Mutations in a nanobody against a DUF1659 domain-containing protein

The target was the DUF1659 domain-containing protein from Dictyoglomus, and the sequence used may be one domain of it: MPVQSLPYNSRLILRVQIGVQSGNPVLRNRSFNNIKPDATDEAVYTVAQVLGSLQKYPVVKVVRTNDEEIIEA

The binder was a nanobody, and its starting sequence served as the first running best: QVQLVESGGGLVQAGGSLRLSCAASGATDSIDIMTWFRQAPGKEREFVAAVMVSSGRSTYLPSVKGRFTISRDNAKNTVYLQMSSLKPEDTAVYYCGGVEISFGDGISIAQYWGQGTQVTVSS

The two are predicted to dock like this:
């Protein structure tokens, strides 16, 4: 039987730098949940840039995670 | 339905300036963020700038910050990208984009694109 994945959810994670300690960056993740999976990476990245502009810490990484249900057809 | 049409591209010498325009039509009230992306040959599409429709707040790709300005006119149907101090690495097809954010059974993020306008910066 063929196996397929069914996307059902996405999350956007902004990784921001909130400081430096002992010469190393101090990082924090900000999560934005419940994004529908059909959003394009360009649209998600645009939202990430806008959200980054609304807070004072520099965004060092934008991460998207996707959840999928694995089923048998 | 939203339609986006870019104009103002062309050939320009390094150090020069160019202003791109993006005319939006249709159900434009639903657009929350207007954007510019660009795609150079052999590369993936790259974020350049965004402006929030509601506030006018803008954000930029670091390499263009200080050289490019995204803006909207008072009629709110046209978005501009004013480009100055242009470099050969700015050569790309520039795409106007619109983002619609909807809340309901989850967050829906819809993307609209224009056809693109070519910008070529000669050295």
């Amino acid at each position: 039987m063929p196996v397929q994945s069914l996307p059902y959810n996405s999350r956007l994670i902004l990784r921001v730098q909130i400081g430096v300690q002992s010469g190393n960056p101090v990082l924090r993740n900000r999560s934005f949940n419940n994004i529908k999976p059909d959003a394009t990476d360009e649209a998600v990245y645009t939202v990430a840039q806008v959200l980054g502009s609304l807070q004072k810490y520099p965004v060092v990484k934008v991460v998207r995670t996707n959840d999928e249900e694995i089923i048998e057809a | 339905q939203v339609q986006l049409v870019e104009s103002g591209g062309g050939l320009v010498q390094a150090g020069g300036s160019l202003r791109l325009s993006c005319a939006a039509s249709g159900a434009t009230d639903s657009i929350d963020i207007m954007t510019w992306f660009r795609q150079a040959p052999g590369k993936e599409r790259e974020f350049v700038a965004a402006v929030m429709v509601s506030s006018g707040r803008s954000t930029y790709l670091p390499s263009v910050k200080g050289r490019f300005t995204i803006s909207r006119d008072n009629a709110k149907n046209t978005v501009y990208l004013q480009m100055s101090s242009l470099k050969p690495e700015d050569t790309a097809v520039y795409y106007c984009g619109g983002v619609e954010i909807s809340f309901g059974d989850g967050i829906s993020i819809a993307q609209y694109w224009g056809q693109g306008t070519q910008v070529t910066v000669s050295s």

Every structure and every binding outcome described here was computed from predicted interfaces, and none has been measured.

1. The first mutant carried V99I, in CDR3 of the nanobody. Val99 had rested against Thr46, on a helix of the target. The mutation adds a single methylene group to a side chain that is already nonpolar. This mutant ranked worse than the running best, which therefore stayed as it was. In its model, Ile99 kept Thr46 and also reached the target's Ala43, while the binder's Arg45 formed a salt bridge with Glu42 and its Gln111 a hydrogen bond with Thr40. Against those gains, Ile33 and Thr35 both lost their contact with Thr46, and Ile101 lost Val47. A likely reading is that the slightly larger side chain disturbed its neighbors' packing by more than its own new contact was worth.

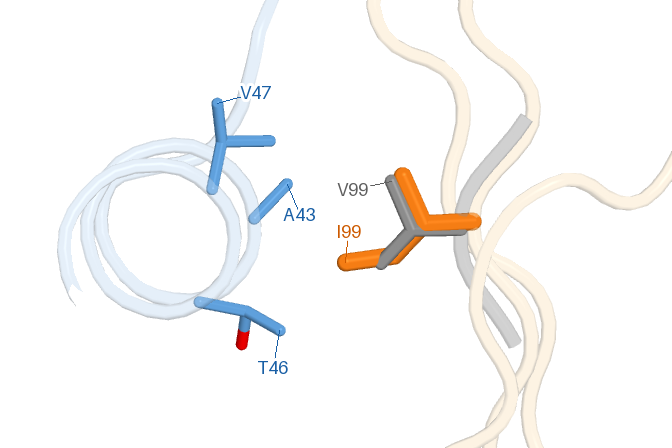
Close-up of V99I, with the old side chain in gray, the new one in orange and the target's Ala43, Thr46 and Val47 in blue. Each close-up shows one of several predicted models, with close polar atoms joined by dashes; the discussion ignores those that don't recur across predictions.

2. The next mutant, again built on the starting design, carried S108T in CDR3. Ser108 had sat against Lys36, in a loop of the target. Threonine keeps the hydroxyl and adds a methyl group. The calculation put this mutant level with the running best, so the mutation was not carried forward. Thr108 made only a marginal contact with Lys36, while the backbone of the binder's Asp105 picked up a hydrogen bond to that same lysine. One small loss and one small gain may simply have balanced.

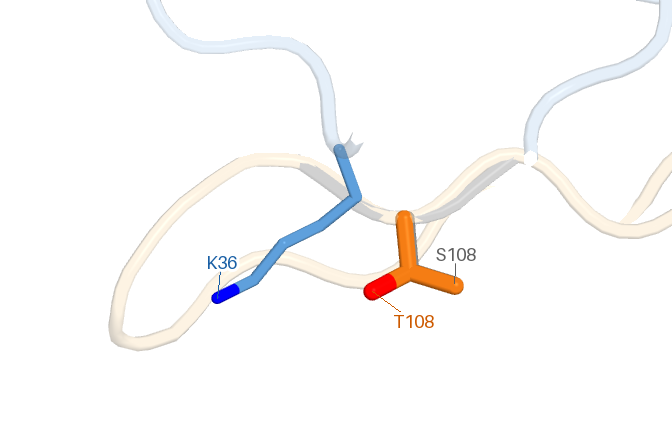
Close-up of S108T, with the target's Lys36 drawn.

3. The third mutant carried T59E, in CDR2. Thr59 had packed against Gln49, on the helix that also presents the target's Val50, Ser53 and Leu54. The mutation replaces a small, uncharged side chain with a longer, negatively charged one. It was predicted to diminish binding by a large margin, and the starting design remained the running best. The modelled contacts had looked richer, if anything: Glu59 still touched Gln49 and now both packed against Ser53 and hydrogen-bonded to it. The probable cost was that of burying a charge, since no positively charged partner on the target appeared among its contacts.

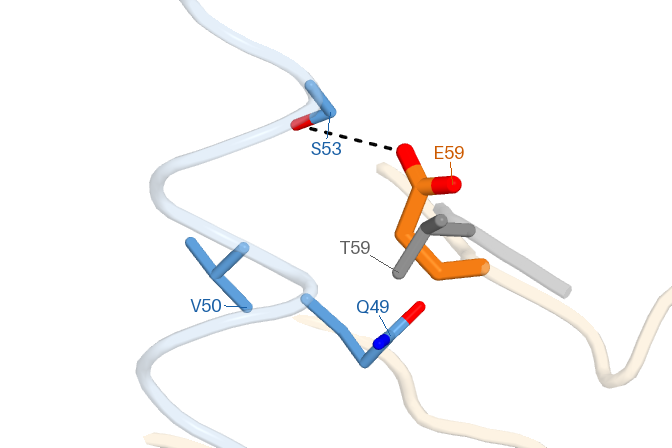
Close-up of T59E, with the target's Gln49, Val50 and Ser53 drawn.

4. The same position was then given an aromatic ring, with T59Y. The residue being replaced was still Thr59, with its contact to Gln49. This mutant, too, came out far behind in the prediction, and the running best did not change. Tyr59 packed against Val50 and Ser53 and hydrogen-bonded to Ser53, and the backbone of Asp105 gained a hydrogen bond to Lys36. However, Tyr59 no longer packed on Gln49, and the binder's Ile33 lost its contact with Val50. Size is the likely problem: the ring seems to have taken up space on Val50 that Ile33 had been using.

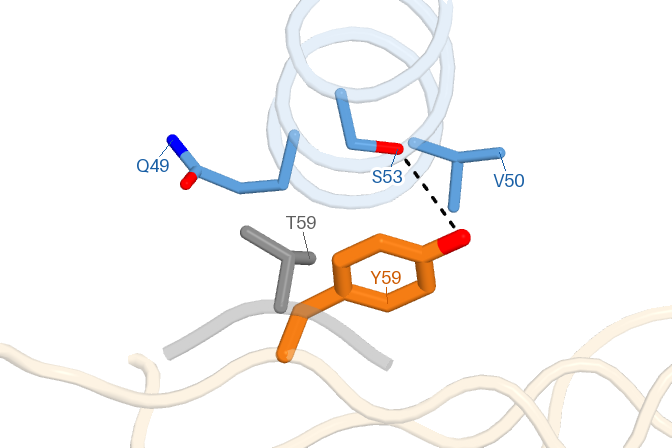
Close-up of T59Y, with the target's Gln49, Val50 and Ser53 drawn.

5. The fifth mutant carried A50W, also in CDR2. Ala50 had only grazed Thr46 and Val50 on the target, so the mutation put one of the largest side chains where one of the smallest had been. The calculation strongly disfavored it, and the starting design was kept. Trp50 did pack against Gln49, Val50 and Ser53. Around it, though, Thr35 lost Thr46, Phe47 lost Tyr45 and Thr59 lost Gln49. The inference is that the indole made its own contacts at its neighbors' expense, in a place that suited a small residue.

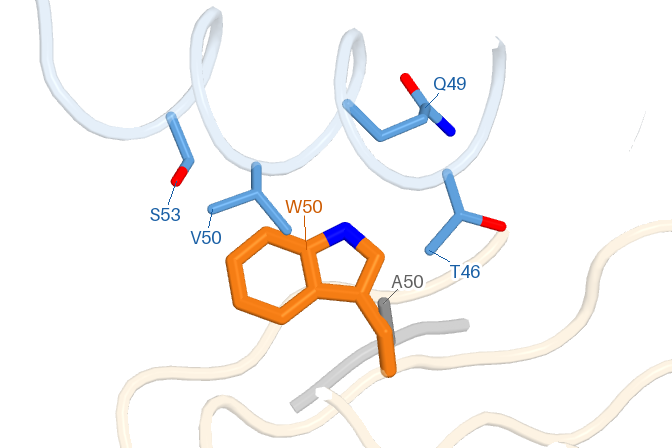
Close-up of A50W, with the target's Thr46, Gln49, Val50 and Ser53 drawn.

6. The sixth mutant returned to position 59 with T59V. Valine is close to threonine in size and shape but has a methyl group in place of the hydroxyl, so this mutation mostly tested polarity. It was predicted to boost binding, and T59V was carried forward into the new running best. Val59 kept the contact with Gln49 and added one with Ser53. The gain came even though the side chain of Gln111 lost its hydrogen bond to the backbone of Ala43. Here the likely advantage was a nonpolar surface that needed no hydrogen-bonding partner, on a side chain no bulkier than the original.

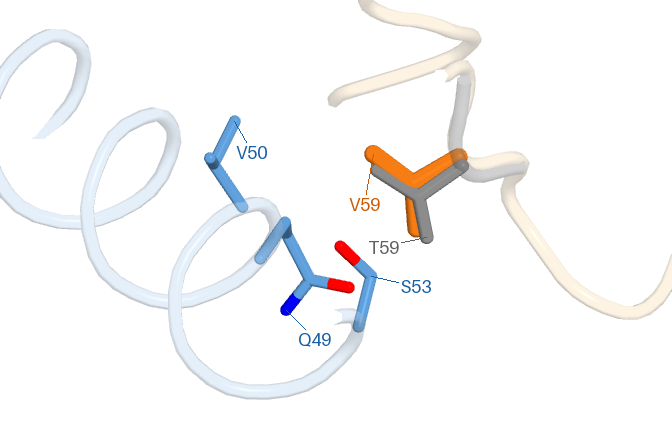
Close-up of T59V, with the target's Gln49, Val50 and Ser53 drawn.

7. The seventh mutant, built on the T59V design, carried F103E in CDR3. Phe103 had no steady contact with the target, and the mutation exchanged its large aromatic ring for a negatively charged chain. This mutant ranked worse, so Phe103 was retained. Glu103 had no steady contact with the target either, and no contact changed elsewhere. The contacts therefore don't explain the result. An effect within the CDR3 loop itself is possible, but the model gives no direct evidence for it.

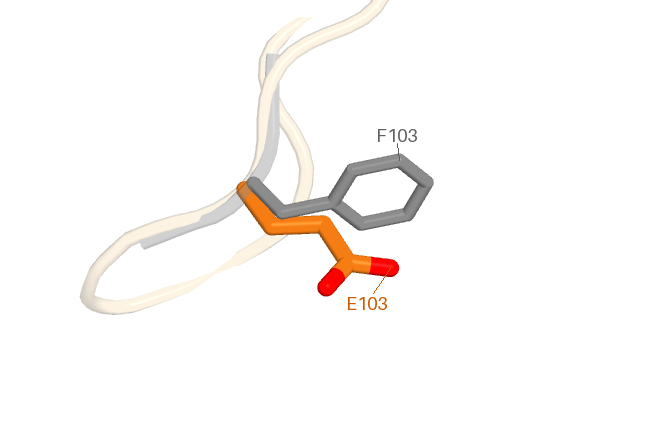
Close-up of F103E, where no target residue is close enough to be drawn.

8. The eighth mutant carried T35L, in CDR1. Thr35 had packed against Thr46 on the target's helix, and the mutation offered a larger, wholly nonpolar side chain at the same point. It came out far behind in the prediction, and the running best was unchanged. The calculation did not settle on a trustworthy arrangement of the two proteins, so there are no new contacts worth describing. Leucine's extra bulk may have been hard to accommodate, but that remains a guess.

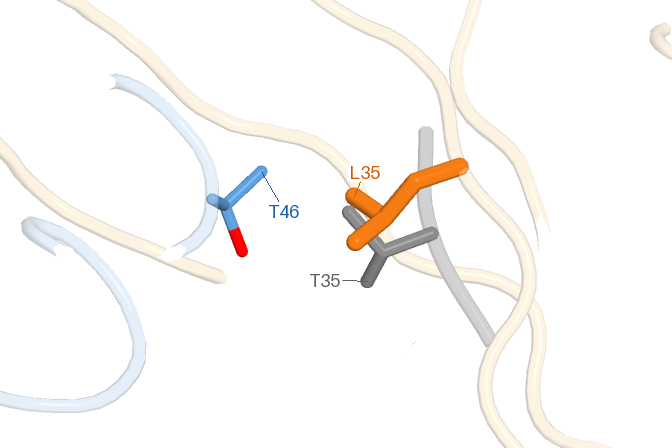
Close-up of T35L, with the target's Thr46 drawn.

9. The ninth mutant carried I109W, in CDR3. Ile109 had nestled among three nonpolar target residues: Ile35 in a loop, and Ala43 and Val47 on a helix. Tryptophan is also largely nonpolar, but much bigger. The calculation disfavored this mutation heavily, and Ile109 stayed in the running best. Once more the predicted complex was too uncertain for its contacts to be read. The likeliest explanation is size, with the indole too large for the space that isoleucine had filled.

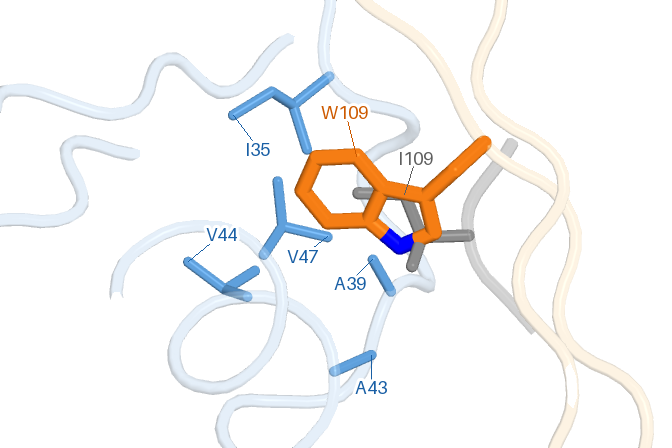
Close-up of I109W, with the target's Ile35, Ala39, Ala43, Val44 and Val47 drawn.

10. The tenth mutant carried D105E, in CDR3. Asp105 had been only marginally in touch with the target's Lys36. The mutation keeps the negative charge and lengthens the side chain by one methylene group. The prediction barely distinguished this mutant from the running best, which was left alone. Glu105 had no steady contact with the target, although the side chain of Gln111 regained its hydrogen bond to the backbone of Ala43. With the charge preserved and so little contact at stake, a near-tie was unsurprising.

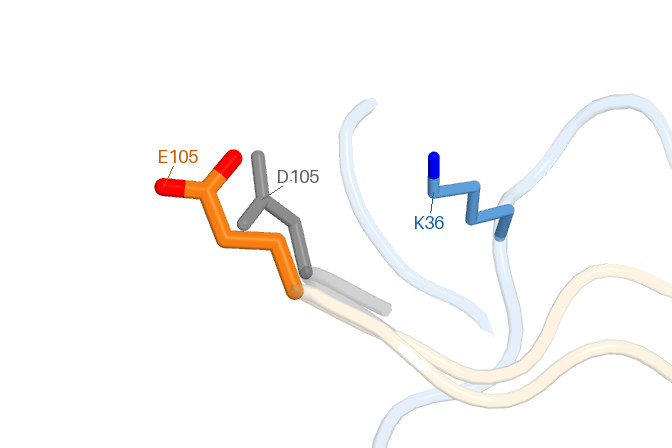
Close-up of D105E, with the target's Lys36 drawn.

11. The eleventh mutant carried V59L, testing a longer nonpolar side chain at position 59. In the running best, Val59 packed against Gln49 and Ser53. The mutant ranked worse, and valine was kept. Leu59 held both of those contacts and added Val50, and Gln111 again hydrogen-bonded to the backbone of Ala43. The one recorded loss was the contact between the binder's Arg57 and the target's Leu54. As with tyrosine at this position, the added size probably cost more than the added contact returned.

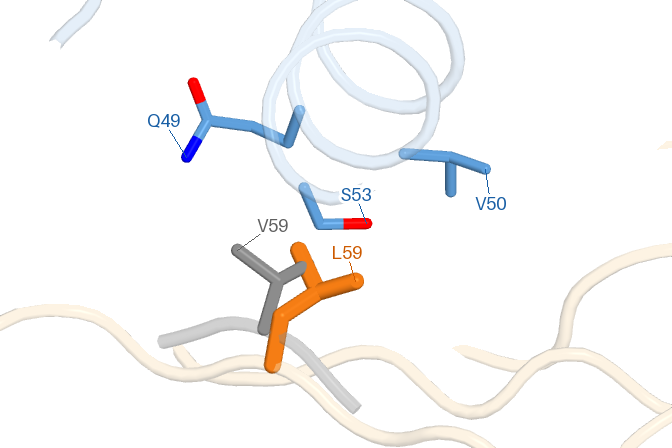
Close-up of V59L, with the target's Gln49, Val50 and Ser53 drawn.

12. The twelfth mutant carried I107A, in CDR3. The backbone of Ile107 had formed hydrogen bonds with the backbone of Asn34 and Lys36, in a loop of the target. The mutation left that backbone in place and cut the side chain down to a methyl group. It was predicted to diminish binding by a wide margin, so Ile107 remained. Ala107 kept both backbone hydrogen bonds, Ile109 gained a contact with Ala39, and Gln111 hydrogen-bonded to the backbone of Ala43. The listed contacts thus fail to account for the drop. Lost nonpolar bulk is the plausible cause, which would mean that the backbone hydrogen bonds were not enough by themselves.

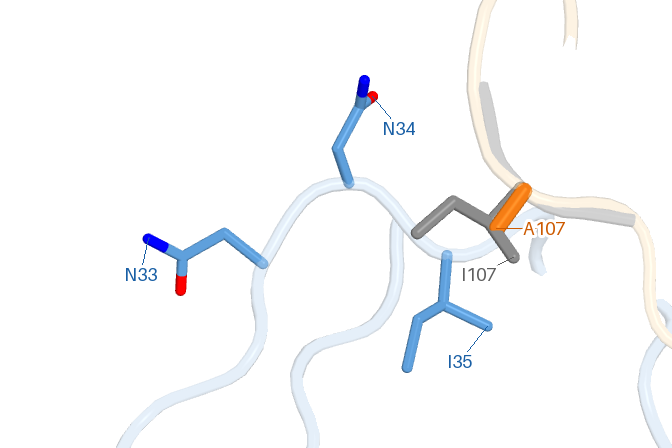
Close-up of I107A, with the target's Asn33, Asn34 and Ile35 drawn.

13. The thirteenth mutant carried G106K, in CDR3. Gly106, with no side chain to offer, had only brushed Asn34 and Lys36. The mutation supplied a long, positively charged one. In the prediction it was about even with the running best, and it was not carried forward. Lys106 hydrogen-bonded to the target's Asn9 and packed against Asn34 and Lys36, while Ile107 gained Ile35 and Ser108 gained Lys36. Such a list might have promised more. Placing one lysine beside another brings like charges together, which may have offset the gains.

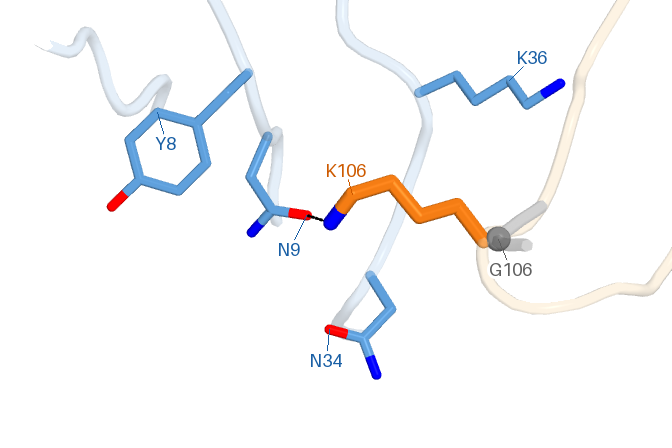
Close-up of G106K, with the target's Tyr8, Asn9, Asn34 and Lys36 drawn.

14. The fourteenth mutant carried S108N, a second mutation tried at position 108. In the running best, Ser108 made slight contact with Lys36. Asparagine is larger than serine but likewise polar and uncharged. This mutant ranked about the same, and serine was kept. Asn108 touched Lys36 and Asp38 only lightly. With such weak contact before and after, the position probably had little influence on the predicted interface.

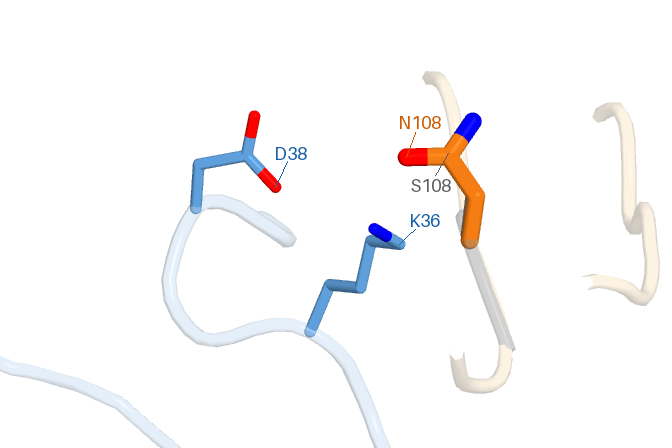
Close-up of S108N, with the target's Lys36 and Asp38 drawn.

15. The fifteenth mutant carried Q111M, in CDR3. Gln111 had lain at the fringe of Thr40, Glu42 and Ala43, without a firm hold on any of them. The mutation replaced its polar amide with a flexible, nonpolar side chain of similar length. It was favored by the calculation, and Q111M joined T59V in the new running best. Met111 packed against Glu42 and Ala43. Nearby, Phe47 gained Thr46 and Val59 gained Val50, while Ile33 exchanged Thr46 for Val47. Methionine probably suited this spot because it could pack there without an amide to satisfy.

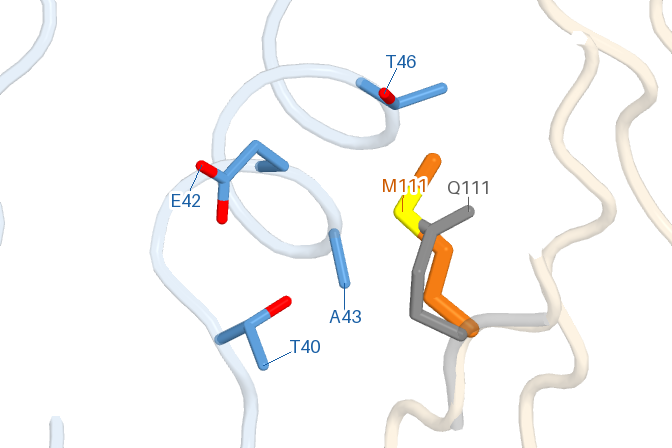
Close-up of Q111M, with the target's Thr40, Glu42, Ala43 and Thr46 drawn.

16. The sixteenth mutant carried I109M. Ile109 still packed against Ile35, Ala43 and Val47, and the mutation swapped its branched side chain for a longer, more flexible one. The calculation found no real difference, and isoleucine stayed. Met109 kept all three contacts and added Ala39 and Val44. Ile33 regained Thr46 and Val99 gained Ala43, but Met111 lost Glu42. Both side chains are nonpolar and neither is very bulky, which may be why they proved interchangeable.

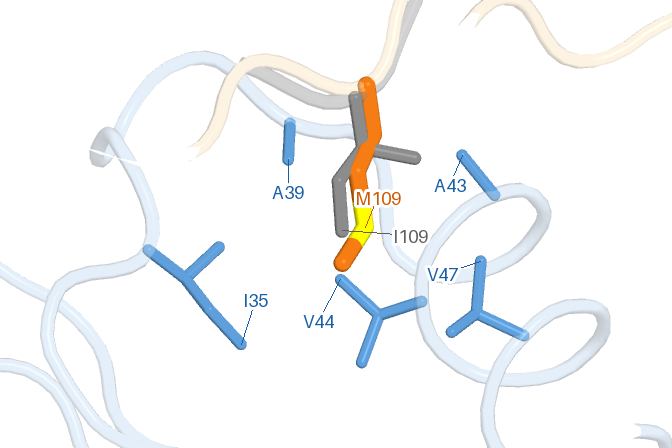
Close-up of I109M, with the target's Ile35, Ala39, Ala43, Val44 and Val47 drawn.

The overall best was therefore the starting nanobody with T59V/Q111M, predicted to bind far better than the start: QVQLVESGGGLVQAGGSLRLSCAASGATDSIDIMTWFRQAPGKEREFVAAVMVSSGRSVYLPSVKGRFTISRDNAKNTVYLQMSSLKPEDTAVYYCGGVEISFGDGISIAMYWGQGTQVTVSS

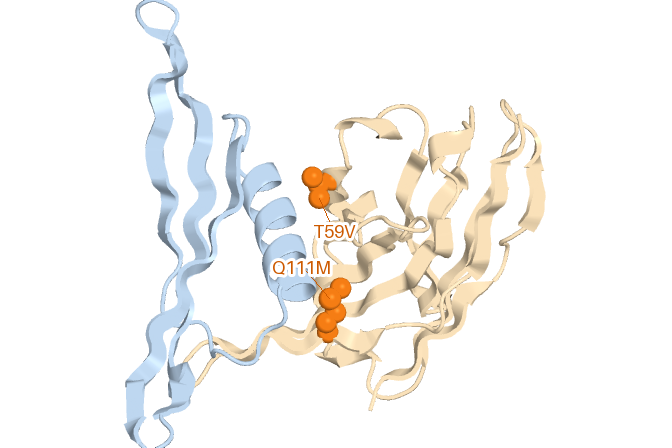
The whole final complex, with the target in pale blue, the binder in pale orange and the side chains that differ from the start as orange spheres.

What did this target want from a binder, as far as the predictions go? Above all, they favored nonpolar side chains of the right size along its helices. At position 59, facing Gln49, Val50 and Ser53, valine was preferred over threonine, leucine, tyrosine and glutamate, so the advice there is to stay compact and nonpolar, and to avoid both charge and extra length. At position 111, beside Glu42 and Ala43, methionine was preferred over glutamine.

Position 109, set among Ile35, Ala43 and Val47, accepted isoleucine or methionine but not tryptophan. Position 107 needed more than its backbone hydrogen bonds to Asn34 and Lys36: isoleucine was strongly preferred over alanine, though the contacts did not show why. Near Thr46, the predictions favored keeping valine at 99, threonine at 35 and alanine at 50, since each larger replacement tried there fared worse.

Positions 105, 106 and 108, near Lys36, tolerated the changes tried but rewarded none of them. Phe103 was worth keeping over glutamate despite touching nothing on the target. Ile33, Phe47, Met52, Arg57, Ile101 and Trp113 also contributed contacts to the final model, but they were never varied, so their individual importance remains open.

The broader lesson is that a longer list of contacts did not guarantee a better prediction. Several large or charged side chains gained contacts of their own and still ranked worse, often while neighboring residues lost theirs. For this target, the predictions favor a close nonpolar fit that leaves the surrounding contacts intact.